# Side-chain changes in a minibinder against a putative pre-16S rRNA nuclease

The target is a putative pre-16S rRNA nuclease, possibly one domain of the full protein. Its site is mostly helical, with a short strand and loops alongside, and mixes nonpolar and charged residues.

Target sequence: MARIISIDYGKRRTGIAVTDPLQIIANGLATVSTSQLYRFLVDYMSKEQVERIVIGKPMQPNGKPSENLARVQQFVAQWKKTHPDVPIDYVDERFTSVLAHRAMIDGGLHKKARQDKALVDEISATIILQSYMEGRRNSR

The binder has 71 residues and meets the site mainly through helix 1.

Starting binder sequence: SEERVRRFLADLKLGAILLTMIFTRFIKDDVKDAVENDGEDEEDAAERFTKKYRRKLRRLLRQRVIDFLNQ

Predicted structure:
Amino acid sequence: MARIISIDYGKRRTGIAVTDPLQIIANGLATVSTSQLYRFLVDYMSKEQVERIVIGKPMQPNGKPSENLARVQQFVAQWKKTHPDVPIDYVDERFTSVLAHRAMIDGGLHKKARQDKALVDEISATIILQSYMEGRRNSR
Amino acid sequence: SEERVRRFLADLKLGAILLTMIFTRFIKDDVKDAVENDGEDEEDAAERFTKKYRRKLRRLLRQRVIDFLNQ
């Protein structure tokens, strides 16, 4: 088995999470400048086997596209062109589970969020990835 | 019901993952502070803060189970 990567694509910063090779648990990997995202992924995949990438599709709560959607679509198109053997799929990121939100509050992240934006970005990517894995397991 | 329990367990797993990520970062920060400001040995500080946050993680997860059972 190979790892799955999730991407919480931002205008300036991108949060990244990854699974273990057995795809059992998601964990934060890094926060990178968005301009370095492609290079980071290529470098990572030169060292680790990656089965697929999942990327959050940035939509407003009302279902309308956010400003970032075009940037995400452009990245996805580039990736599909240069890495057709590593699929990239969208994941709906409009909603966070009540328990995930509660974990951030209980851990004190809400107070620290303004001081540690990289951690917040990695948490967002981890939520995307774990939700993808649970949805995939339940559909079988 | 069985489905309600299954959803709870999935949400509990996600909560444990997120709290572990948060506490791992807090351990690193607290160890750095203790070494730099108090001159503590790095290995001793790491052990102490790891125990602190492991205990807190256990307590928070236990409380979620208690809350679920009281619904």

None of these binders has been made or assayed, so all structures and binding effects are predictions. Each variant is compared with the parent sequence, the best design up to that point.

## M21F and I22Y

In helix 1, binder M21 rests on target E122, I123 and T126, and binder I22 on target G107, L109 and I123. Predicted binding after M21F and I22Y is much weaker. No reliable pose emerges. Two aromatic rings may crowd the interface, but their effects are not separable here.

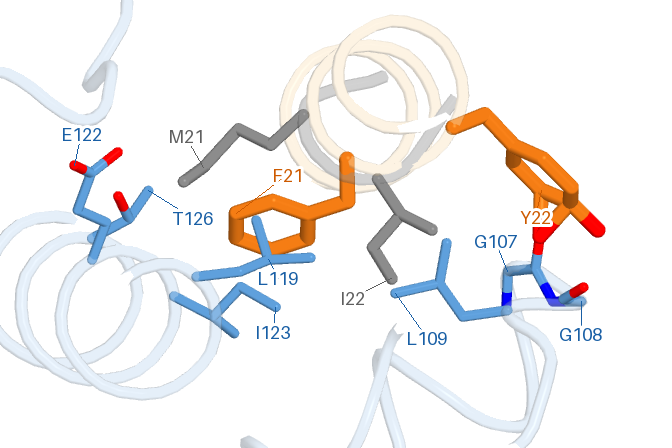
M21F and I22Y near target G107, L109, I123 and T126, with old side chains gray, new ones orange and target residues blue. Throughout, dashed lines are the polar contacts of just the one model drawn; the description keeps to bonds found in a majority of the models.

## I22Y

I22Y alone replaces the isoleucine lying against target G107, L109 and I123. Set against the parent sequence, the variant shows far inferior computed binding. Its placement is uncertain. Tyrosine is enough to cause the loss, probably because it is too large for this space.

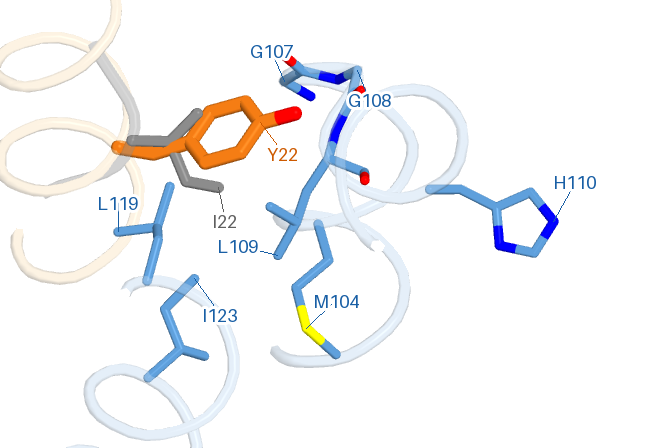
I22Y laid onto the parent's pose, near target G107, L109 and I123.

## R6T and D11V

Early in helix 1, binder R6 hydrogen-bonds to target N138, and binder D11 touches target L99. Under R6T and D11V, modelled binding is far worse. There is no dependable complex to inspect. Two β-branched residues might destabilize the helix, though neither is tested alone.

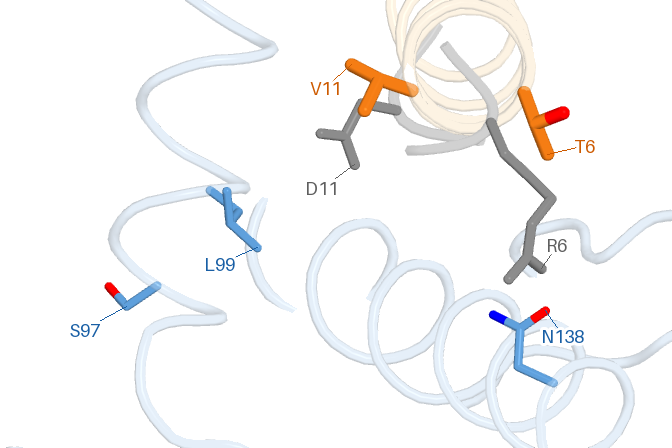
R6T and D11V with target S97, L99 and N138.

## L60Q

Binder L60, in helix 2, leans on target D106. For predicted binding, L60Q is about neutral, and it is not kept. Glutamine retains the contact and hydrogen-bonds to the backbone of target D106, perhaps only repaying the cost of taking a polar group out of water.

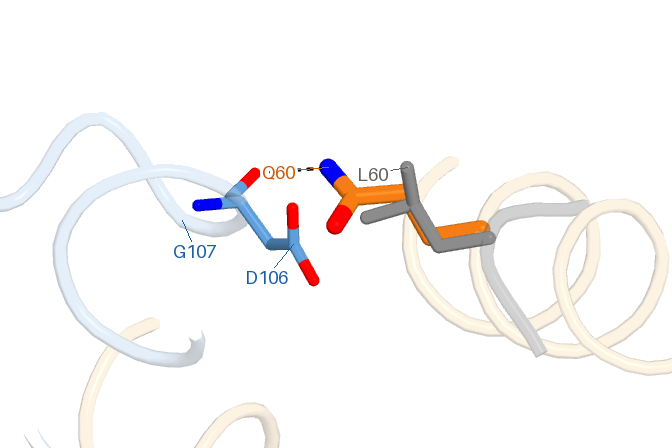
L60Q beside target D106 and G107.

## R6Q and F26L

Binder R6 bonds to target N138, while binder F26 lies against target K112. The R6Q and F26L variant is predicted to engage the target about as strongly as the parent sequence, which stays. Q6 has no lasting contact, and L26 meets target L109 instead. The arginine's hydrogen bond appears dispensable.

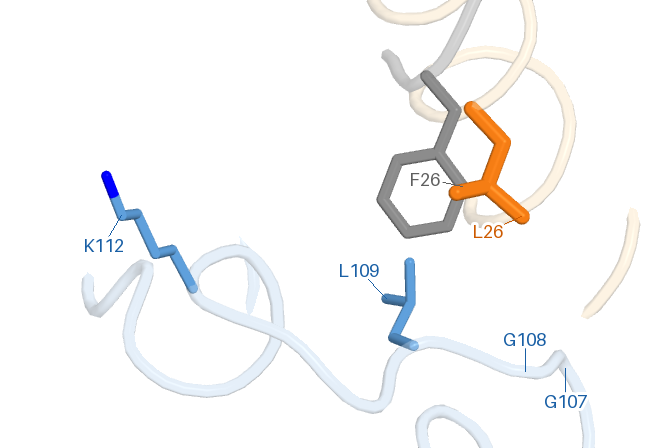
F26L near target L109 and K112.

## M21R and F26E

These changes put charges where binder M21 touches target E122, I123 and T126 and binder F26 touches target K112. Binding afterwards is computed to be much weaker. No trustworthy pose supports the salt bridges one might expect. Lost nonpolar packing at either position could be responsible.

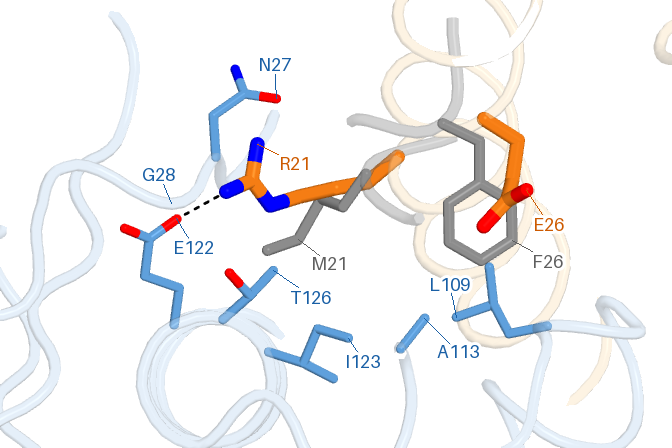
M21R and F26E with target L109, E122, I123 and T126.

## L14R and L18V

Binder L14 contacts target A100 and Q130; one turn along, L18 contacts target A100, A103, T126 and I127. Against the parent sequence, predicted binding with L14R and L18V is far inferior. The binder cannot be placed with confidence. A buried charge, a shortened side chain or both may disrupt this largely nonpolar patch.

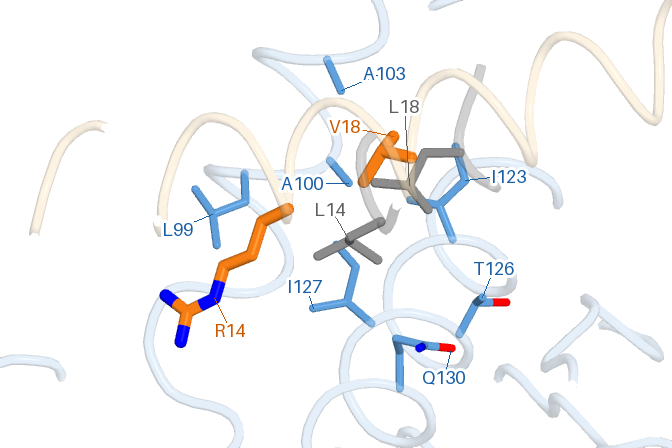
L14R and L18V facing target A100, A103, I127 and Q130.

## L18I and K28E

Binder L18 sits on target A100, A103, T126 and I127, whereas binder K28 has no consistent partner. Under L18I and K28E, predicted binding is better, and both enter the parent sequence. I18 trades target T126 for M104 and I123, while binder E28 still makes no regular contact. The gain could reflect repacking or the altered charge.

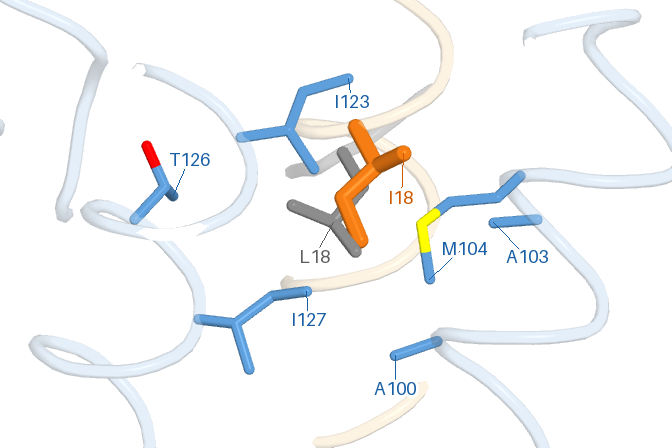
L18I among target A100, A103, M104, I123 and I127.

## I17A and L60P

Binder I17 touches I25 on the target's strand, and binder L60 touches target D106. For modelled binding, I17A with L60P is highly detrimental. A17 loses the strand contact, while P60 still meets target D106. The lost packing and proline's tendency to break helices are both plausible causes.

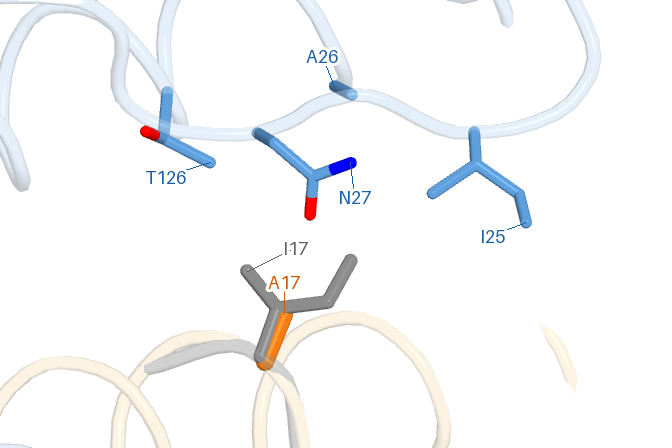
I17A near target I25, A26 and T126.

## R25W

Binder R25 forms salt bridges with target D116 and E122 and lies along target L119. The R25W variant is expected to engage the target less strongly than the parent sequence. Tryptophan touches target K112, D116 and L119 and hydrogen-bonds to D116, but this apparently cannot replace a positive charge between two acids.

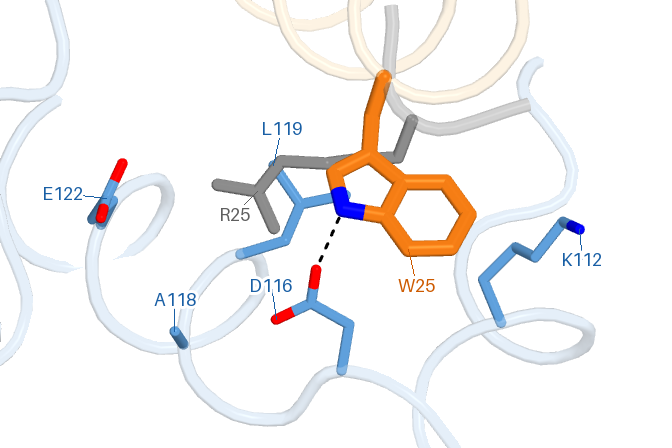
R25W with target K112, D116, L119 and E122.

## I22L

I22L moves the branch point of the side chain that meets target G107, L109 and I123. Predicted binding after this change is weaker. Leucine keeps those partners, but binder I18 loses target A103 amid other shifts. Shape seems to matter here, although the contacts give no clear explanation.

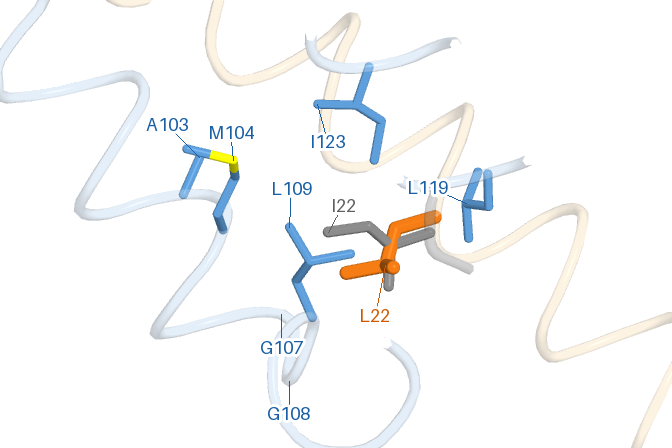
I22L near target A103, G107, L109 and I123.

## D29Y

In the parent sequence, binder D29 forms a salt bridge with target K112. The D29Y variant proves superior in computed binding and is carried forward. Tyrosine lies against target K112 and D116 and hydrogen-bonds to D116. It probably helps by adding surface and removing a negative charge near that acid.

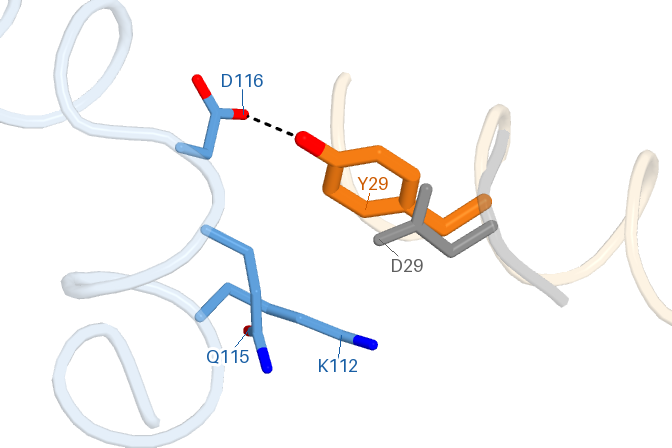
D29Y beside target K112, Q115 and D116.

## G15Y

Binder G15, in helix 1, only grazes target A103. Under G15Y, modelled binding is better, and the change is kept. The ring spreads over target L99, R102, A103 and D106, with a hydrogen bond to D106. It likely fills vacant space, and replacing glycine may also steady the helix.

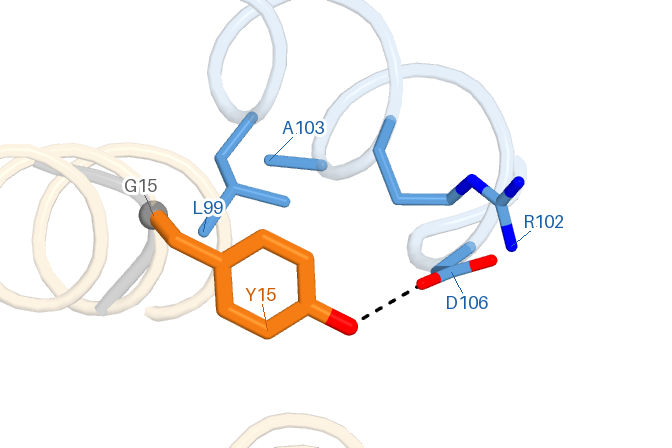
G15Y with target L99, R102, A103 and D106.

## I18L and Y29F

Binder I18 contacts target A100, A103, I123 and I127, and binder Y29 contacts target K112 and D116. As far as predicted binding goes, I18L with Y29F is detrimental. L18 swaps target I123 for T126. F29, lacking the hydroxyl, keeps target K112 but loses D116, a possible cause of the decline.

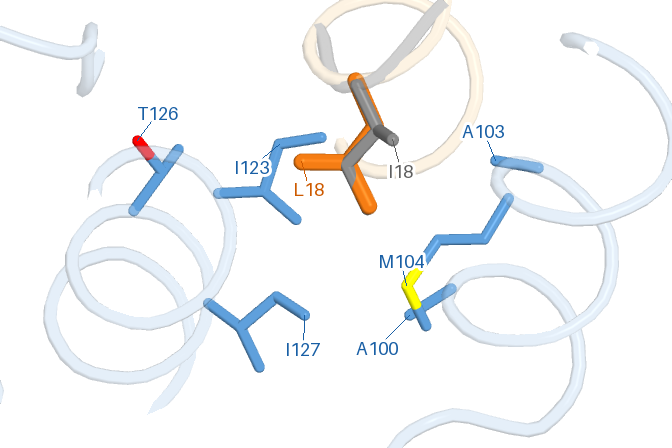
I18L, from the paired change, among target A100, A103, I123, T126 and I127.

## I18L

I18L alone restores leucine against target A100, A103, I123 and I127. This variant is predicted to engage the target about as strongly as the parent sequence, so I18 stays. Leucine keeps those partners and adds target T126. This points to Y29F as the source of the preceding loss, and cautions against crediting L18I alone for the earlier gain.

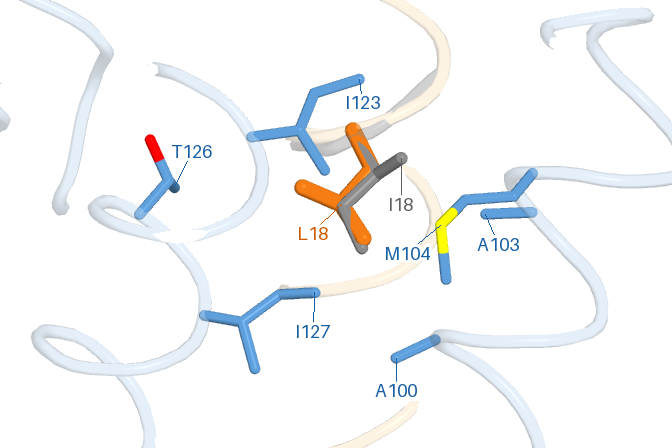
I18L alone among target A100, A103, I123, T126 and I127.

## L19K and F23M

Binder L19 covers target A103 and D106, and binder F23 covers target G107. Computed binding after L19K and F23M is much weaker. K19 retains only target A103, and M23 has no stable contact. Binder Y15 also loses its hydrogen bond, and binder I22 loses target G107, suggesting that the pair loosens this whole edge.

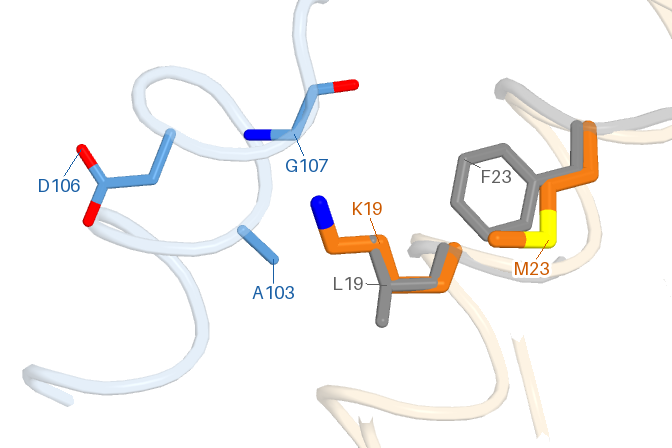
L19K and F23M near target A103, D106 and G107.

## L14T and Y15W

Binder L14 meets target A100, I127 and Q130, while binder Y15 spans target L99, R102, A103 and D106. With L14T and Y15W, predicted binding is essentially indistinguishable from that of the parent sequence, which is retained. T14 hydrogen-bonds to target Q130, and W15 preserves most of the ring packing and the bond to target D106. Both may be tolerated, or their effects may cancel.

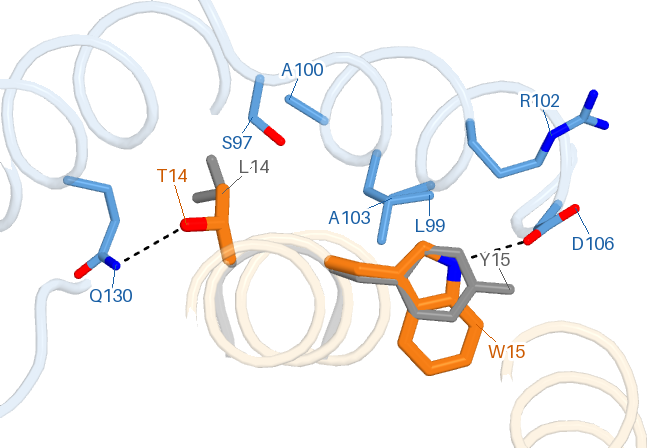
L14T and Y15W with target L99, R102, D106 and Q130.

## I18N

I18N places an amide where isoleucine touches target A100, A103, I123 and I127. Under this change, modelled binding is far worse. The binder shifts, N18 keeps only target A100, and binder I22 moves onto target A103, M104 and I127. The nonpolar patch probably offers the amide too little in return for shedding water.

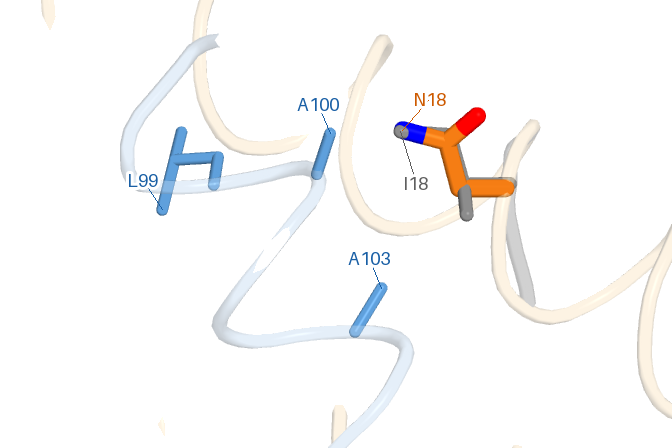
I18N near target L99, A100 and A103, with the parent binder laid onto the new pose.

## The final design and what the target favors

The best design carries G15Y, L18I, K28E and D29Y. Its predicted binding is far better than that of the starting binder, and its interface is modelled with confidence.

Final binder sequence: SEERVRRFLADLKLYAIILTMIFTRFIEYDVKDAVENDGEDEEDAAERFTKKYRRKLRRLLRQRVIDFLNQ

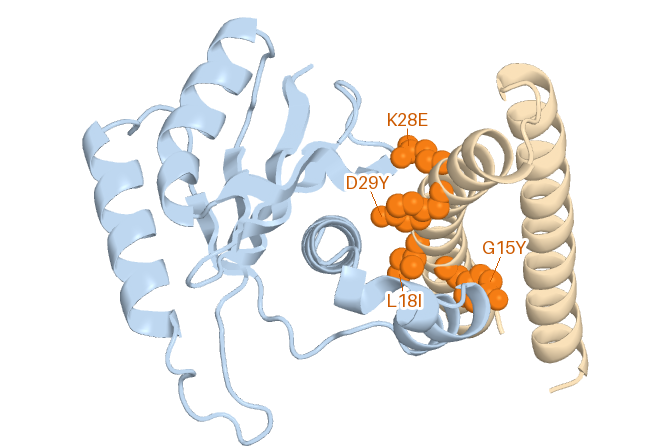
The final complex, with the target pale blue, the binder pale orange and side chains that differ from the start as orange spheres.

The predictions favor a helix with a nonpolar center formed by binder L14, I17, I18, M21 and I22, bordered by L19 and F23. Position 18 accepts isoleucine or leucine, while position 22 prefers isoleucine to leucine or tyrosine. Evidence for the others comes from paired changes, one of which tolerates threonine at 14.

Around that center, they favor partners for the target's acids. Binder position 15 suits an aromatic hydrogen-bond donor reaching target D106. Binder position 25 suits arginine between target D116 and E122, and binder position 29 suits tyrosine bonding to target D116. Binder positions 6 and 60 appear to accept glutamine, and 26 leucine.

The predictions disfavor a polar amide at binder position 18, a bulky ring at 22, and losing the charge at 25 or the hydroxyl at 29. Less certainly, they also disfavor new charges on the nonpolar face and residues that strain either helix.